# Side-chain variation at the interface between a nanobody and a DUF2283 protein

The target is a DUF2283 domain-containing protein from Methanobacterium: MKQDYDYLTDSLFLYSDEEYRYKKSVRITADVILDFDQDDVPVALELLNASKILHVKKSSLNEPVGLDMQICVGEDTIKLEGIFFISIHKKEIPKSLNKETPNRTNLTASGAHFATA

The starting binder is a nanobody (VHH) of 120 residues: ELQLVESGGGLVQAGGSLTVSCAASGDIFRYHMLGWSRQAPGKERELVAEIRTSGHTNYADTVKGRFTISRDNAKNTLYLQMNSLKPEDTAMYYCAAETVAPGGDADIHWGQGTQVTVSG

Computed backbone of the complex, before any changes:
């Protein structure tokens, strides 16, 4: 996955390496947004207030983060479960992120595994 | 309520440049995505460019390399710099801001539009 971090807004955007046709976004929580392609497949994740929700300094997010996250879109629930790996003083520190929201969309049931190489 | 007001449209010769602006009444950072769309007479409105809170941008293929979307957070203003303009870029240009409810559908706020006319 590719990633962009904006220090000023504290926003982290992680998105597919493959070209995709964006369809829509779904807000999972106030600070967690998931993007879907035209086939209703999750293709990108945006964290607002990223340093705050990951409990790290903003400067730690200027370096590329690792990610291992499972996304499940069910009929009743959209769920994200996984770990960010943040480089702090040359050590990778794991930071869990597990979020879910009721599925009030018309998205087809799907899933994705977001991982860095 | 968010209000979006476009300005800067006008008549320009082919090959010329123009910048359109969108002033927002309110905190545009509440919206995860801002963008520009355009509608030519007799055609459907089409996406031109978008920018996320992270600064990530996307462009329609027809404008890639010629148009640049940007924003000035201190002025609550979105910009579209249009270079190497072509007659087919003639359209009403609309500013848009998108937000979504948790687990719900998108809500898009539109401006009134500004006319850009490119003469050959």
């Amino acid at each position: 996955m590719k990633q962009d971090y904006d220090y000023l807004t504290d926003s982290l955007f992680l998105y597919s390496d493959e070209e995709y046709r964006y369809k829509k976004s779904v807000r999972i929580t106030a600070d967690v947004i998931l993007d879907f392609d035209q086939d209703d497949v999750p293709v990108a994740l945006e964290l607002l207030n990223a340093s705050k929700i990951l409990h790290v300094k903003k400067s730690s997010l200027n370096e590329p983060v690792g990610l291992d996250m499972q996304i499940c879109v069910g009929e009743d629930t959209i769920k994200l479960e996984g770990i960010f790996f943040i480089s702090i003083h040359k050590k990778e520190i794991p930071k869990s992120l597990n979020k879910e929201t009721p599925n009030r969309t018309n998205l087809t049931a799907s899933g994705a595994h977001f991982a860095t190489a | 309520e968010l209000q979006l007001v476009e300005s800067g449209g006008g008549l320009v010769q082919a090959g010329g440049s123009l910048t359109v602006s969108c002033a927002a009444s309110g905190d545009i950072f509440r919206y995860h995505m801002l963008g520009w769309s355009r509608q030519a007479p007799g055609k459907e409105r089409e996406l031109v460019a978008e920018i996320r809170t992270s600064g990530h941008t996307n462009y329609a293929d027809t404008v890639k390399g010629r148009f640049t979307i940007s924003r000035d957070n201190a002025k609550n203003t979105l910009y579209l710099q249009m270079n190497s303009l072509k007659p087919e870029d003639t359209a009403m240009y609309y500013c848009a801001a998108e937000t979504v409810a948790p687990g719900g559908d998108a809500d898009i706020h539109w401006g009134q539009g500004t006319q850009v006319t490119v003469s050959g």

The site lies mostly on the target's β-strands. It includes the acidic D4, D35 and E46, the hydrophobic F13, Y15, I33 and L48, the loop residues T9 and Y22, and a strand running from S25 to T29. All three of the binder's complementarity-determining regions (CDRs) reach this surface.

The structures and binding outcomes are computational estimates, and none has been measured. Numbering is sequential along each chain and follows no antibody scheme. Each step modifies the best design so far, called the baseline.

## Step 1: H to L at position 32

According to the prediction, the variant with H to L at position 32 binds the target worse than the baseline. In CDR1, H32 donates or accepts a hydrogen bond at target S25 and rests against target I33. Leucine cannot form that bond, which may explain the loss, although the variant has no reliable model to confirm it. H32 is retained.

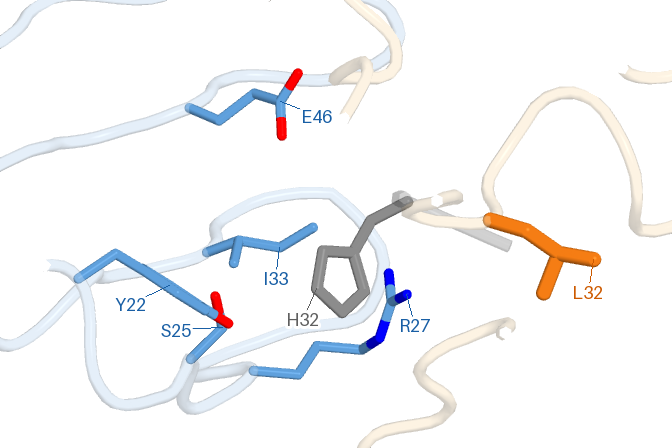
H to L at position 32, with the old side chain in gray, the new one in orange, and target residues including S25 and I33 in blue. Throughout, dashed lines are the polar contacts of just the one model drawn; the text counts only contacts that most of the models share.

## Step 2: M to R at position 33

Changing M to R at position 33 raises the predicted affinity. Both side chains lie against target Y22, so the contacts of this CDR1 residue do not explain the gain. Possibly arginine preserves the packing while adding a charge suited to an acidic site. R33 enters the baseline.

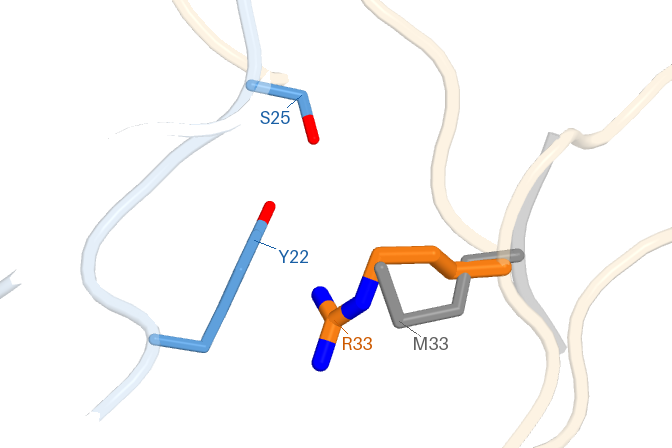
M to R at position 33, beside target Y22 and S25.

## Step 3: P to L at position 102 and G to Y at position 103

Once P to L at position 102 and G to Y at position 103 are introduced, the nanobody is predicted to bind more tightly. In CDR3, the proline touches only target R27, whereas leucine also reaches T29. Tyrosine trades the glycine's backbone hydrogen bonds to target R27 and R104 for packing against target P102 and R104. Elsewhere, binder T53 exchanges its packing for hydrogen bonds to target S11 and E46.

The larger side chains plausibly bury more surface, but this step cannot divide the credit. Both are carried forward.

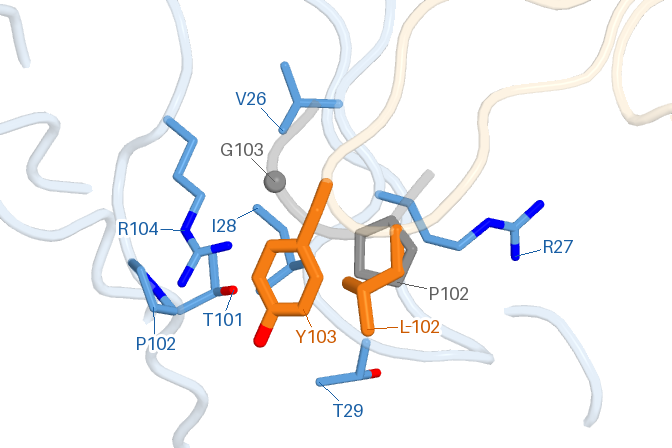
P to L at position 102 and G to Y at position 103, near target R27, T29, P102 and R104.

## Step 4: R to F at position 33

Carrying R to F at position 33, the binder forms a far weaker modelled interaction than the baseline. Arginine sits against target Y22, while phenylalanine only grazes Y22 and S25. Binder H56 and Y103 also lose some packing. A rigid ring seems less able to settle here than the flexible chains of methionine and arginine, and R33 stays.

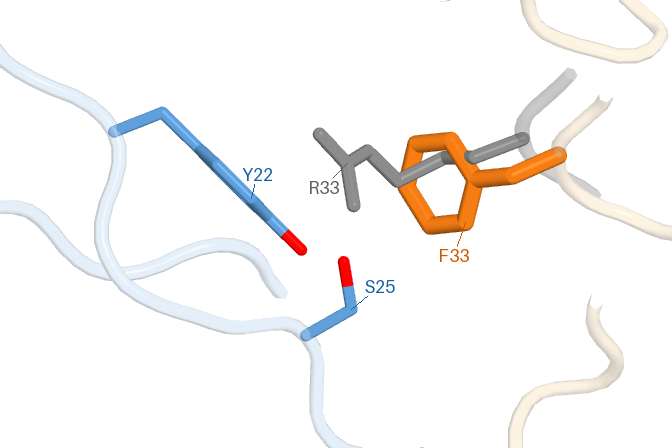
R to F at position 33, with target Y22 and S25.

## Step 5: L to P at position 102

Relative to the baseline, L to P at position 102 lowers the computed affinity. The restored proline makes no lasting contact, giving up the leucine's hold on target R27 and T29, and binder T53 reverts from hydrogen bonding toward packing. Because binder Y103 is unchanged, this reversal shows that leucine contributes in its own right. L102 is kept.

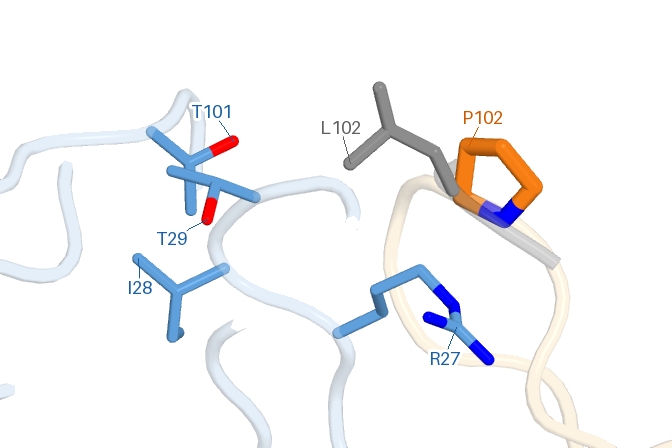
L to P at position 102, near target R27 and T29.

## Step 6: H to T at position 32

The mutant with H to T at position 32 is expected to bind less avidly than the baseline. Both residues touch target I33, but binder T53 swaps its hydrogen bonds to target S11 and E46 for packing, and framework residue K64 loses a salt bridge to target E19. Since leucine also falls short, the polar ring of histidine may fit this position particularly well. H32 remains.

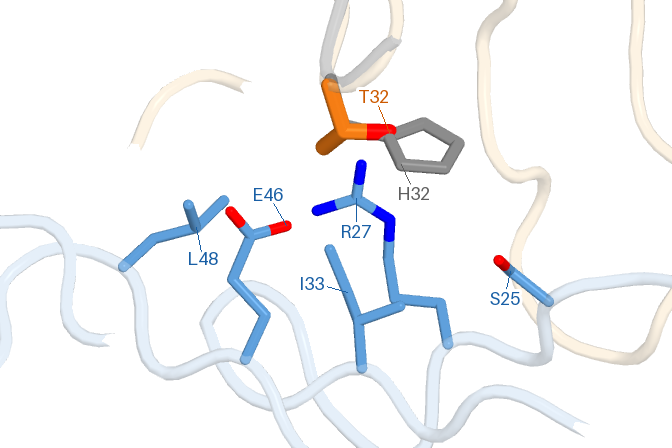
H to T at position 32, among target S25, I33, E46 and L48.

## Step 7: F to L at position 29

The variant with F to L at position 29 is predicted to bind far better than the baseline. Either CDR1 side chain leans on target T9. Binder T53 regains packing against target T9, S11 and L48 at the cost of its hydrogen bonds to S11 and E46, but the same exchange accompanies a loss in step 6. The contacts therefore leave this large gain unexplained, though the smaller leucine may fit more easily beside the target loop. L29 joins the baseline.

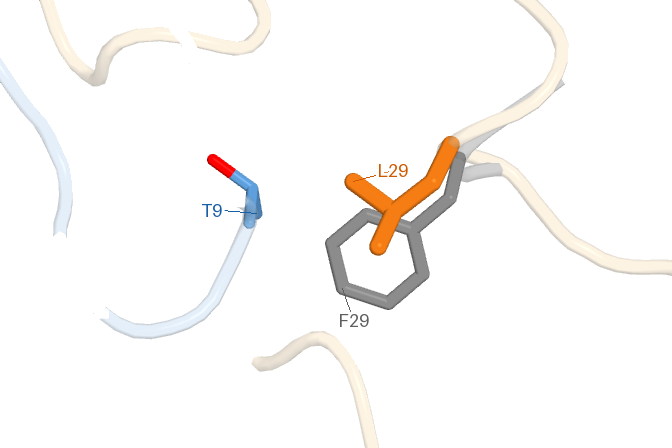
F to L at position 29, next to target T9.

## Step 8: R to L at position 52 and V to S at position 100

Together, R to L at position 52 and V to S at position 100 sharply lower the predicted affinity. In CDR2, R52 lies against target F13 and forms salt bridges with D35 and E46; leucine keeps only the packing. In CDR3, serine preserves the backbone hydrogen bond to target R27 but loses the valine's packing there.

Binder H32 and R33 pick up target E46 and D35, respectively, without rescuing the variant. The lost salt bridges are a likely cause, although the mutations are not separated. Neither is kept.

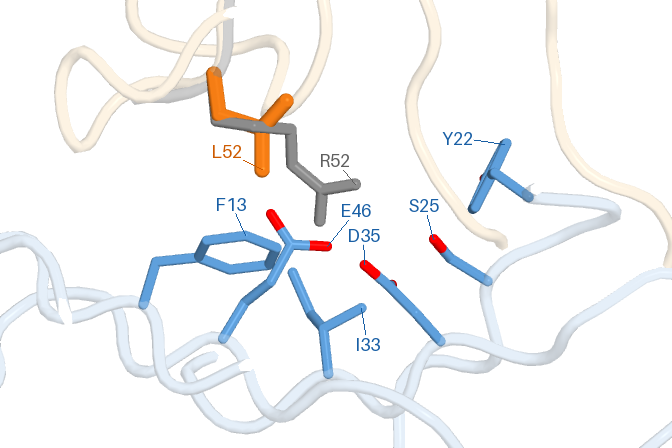
R to L at position 52, facing target F13, D35 and E46.

## Step 9: H to D at position 56

With H to D at position 56, the nanobody becomes a much weaker binder in the prediction. H56, in CDR2, forms a hydrogen bond with target D4 and nestles against F13 and Y15. The variant cannot be placed with confidence, but aspartate would remove the ring and bring a negative charge near target D4, which suggests repulsion. The baseline is unchanged.

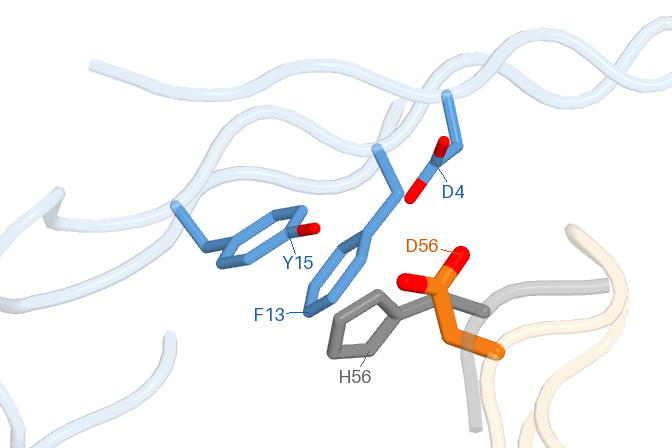
H to D at position 56, with target D4, F13 and Y15.

## Step 10: L to Y at position 102

The binder carrying L to Y at position 102 has a far weaker computed interaction than the baseline. Tyrosine still covers target R27 and T29 and even adds a hydrogen bond to the backbone of A30. However, binder S54 loses its backbone hydrogen bond to target S11 and its contact with F13. The bulkier ring may disturb the seating of CDR2, so L102 stays.

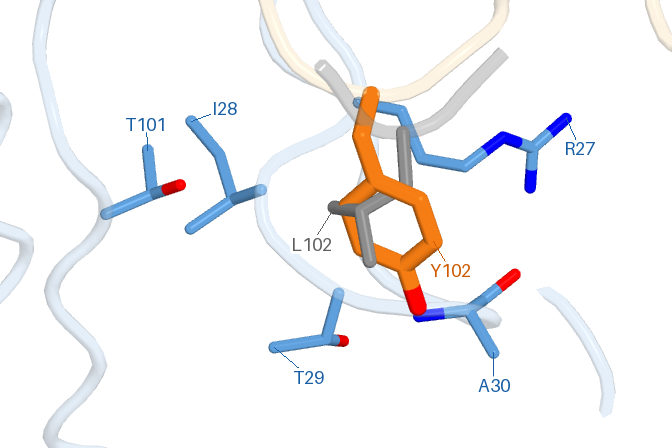
L to Y at position 102, beside target R27, T29 and A30.

## Step 11: L to Y at position 102 and Y to F at position 103

Against the baseline, L to Y at position 102 with Y to F at position 103 greatly reduces the modelled affinity. Y102 keeps the leucine's partners, while F103 touches target R104 but no longer target P102. Binder S54 again parts from target F13. Since Y102 is already costly alone, the value of the hydroxyl at position 103 remains uncertain. Both mutations are dropped.

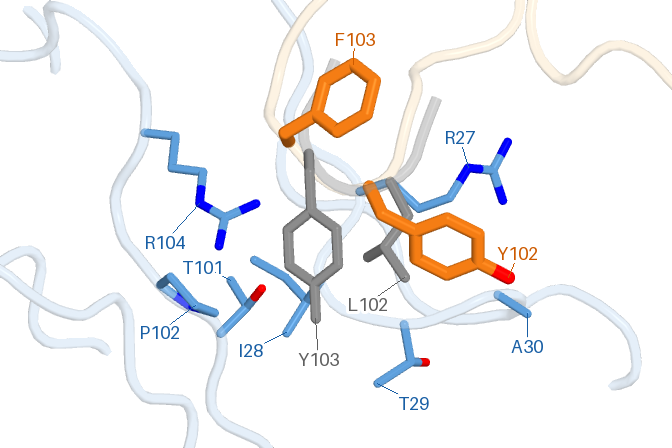
L to Y at position 102 and Y to F at position 103, with target R27, T29, P102 and R104.

## Step 12: S to T at position 54 and Y to G at position 103

The mutant combining S to T at position 54 and Y to G at position 103 is expected to bind far less avidly. In the baseline, S54 fits against target S11 and F13, and Y103 against target P102 and R104. Threonine's branch could crowd the first patch, and glycine leaves no side chain for the second. Without a dependable structure or separate tests here, neither can be singled out, and neither is retained.

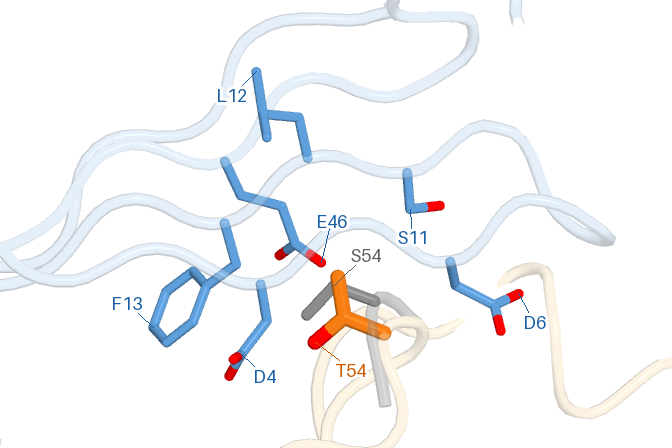
S to T at position 54, near target S11, F13 and E46.

## Step 13: S to N at position 54

By prediction, the variant with S to N at position 54 binds far worse than the baseline. Its binding geometry is uncertain. Serine approaches closely enough for a backbone hydrogen bond with target S11, so there may be no room for a longer amide, polar though it is. S54 is kept.

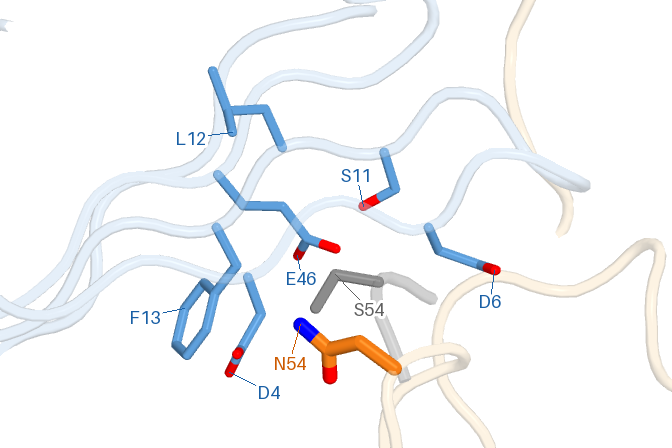
S to N at position 54, near target D6, S11 and F13.

## Step 14: R to H at position 52 and L to A at position 102

Pairing R to H at position 52 with L to A at position 102 cuts the computed affinity steeply. Histidine, shorter and mostly neutral, keeps the contact with target F13 but neither salt bridge, and alanine merely brushes target R27. Binder R33 leaves target Y22 for S25 and D35. As in step 8, this apparently cannot replace R52, though the trimmed leucine may share responsibility. The baseline stands.

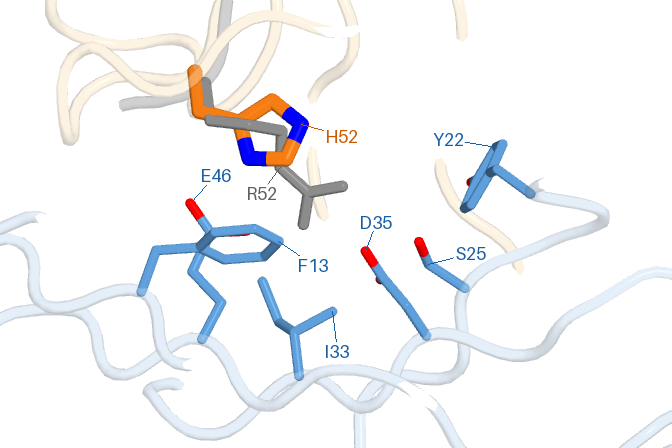
R to H at position 52, with target F13, D35 and E46.

## Step 15: S to H at position 54

Once S to H at position 54 is introduced, predicted binding becomes much weaker. Histidine touches target F13 and forms a hydrogen bond with E46, but loses the serine's contacts with S11. The whole binder shifts: L29 and T53 lose contacts with target T9, and R33 separates from target Y22. New contacts elsewhere do not compensate, which supports the inference that position 54 has little spare room. Serine remains.

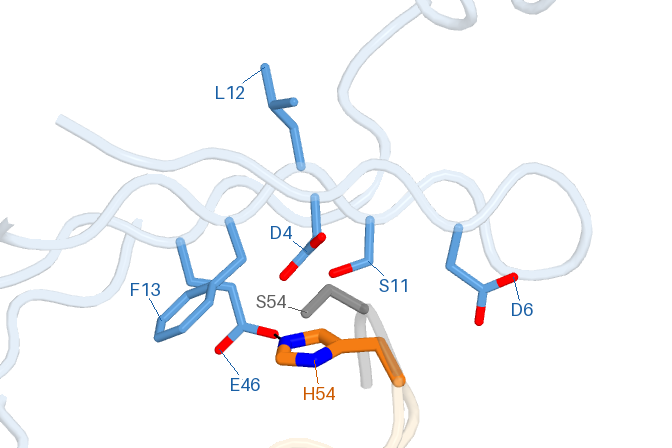
S to H at position 54, among target S11, F13 and E46.

## Step 16: R to I at position 33 and Y to R at position 103

Carrying R to I at position 33 and Y to R at position 103, the binder has a far weaker predicted interaction than the baseline. No trustworthy arrangement of the complex emerges. Branched isoleucine may fit poorly against target Y22, and arginine would put a positive charge where tyrosine meets target R104. Either could matter, and neither is adopted.

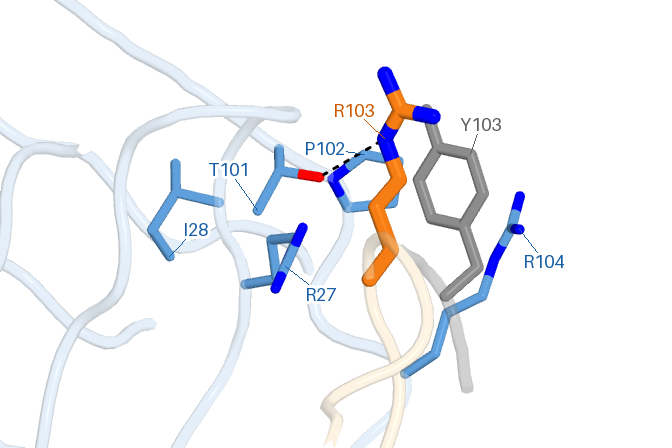
Y to R at position 103, near target R27, P102 and R104.

## The combined mutations at positions 29, 33, 102 and 103

The best design of the series is that of step 7. It carries F to L at position 29, M to R at position 33, P to L at position 102 and G to Y at position 103. It is predicted to bind far better than the start, and its interface is modelled with confidence.

Its sequence is: ELQLVESGGGLVQAGGSLTVSCAASGDILRYHRLGWSRQAPGKERELVAEIRTSGHTNYADTVKGRFTISRDNAKNTLYLQMNSLKPEDTAMYYCAAETVALYGDADIHWGQGTQVTVSG

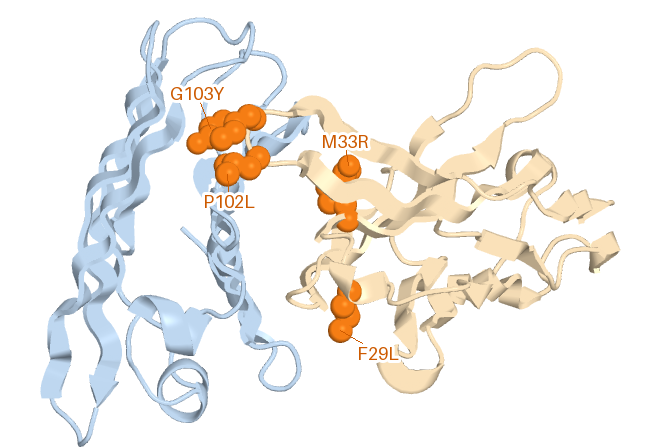
The final complex, with the target in pale blue, the binder in pale orange, and the side chains that differ from the start as orange spheres.

The predictions favor a CDR2 that fits closely and complements the target's acidic residues. Binder R52 bridges target D35 and E46, binder T53 and a small S54 lie against target S11, and binder H56 meets target D4, F13 and Y15. In CDR1 they favor leucine at position 29, histidine at 32 and a long, flexible arginine at 33. In CDR3 they favor a medium-sized leucine at 102 over target R27 and T29. Binder V100 and Y103 add packing, although these two, like R52, are changed only alongside other mutations.

The changes to avoid are a larger residue at position 54, aspartate at 56, phenylalanine at 33, proline or tyrosine at 102, and probably any loss of positive charge at 52. In these models, a new hydrogen bond does not make up for a side chain that disrupts the existing fit.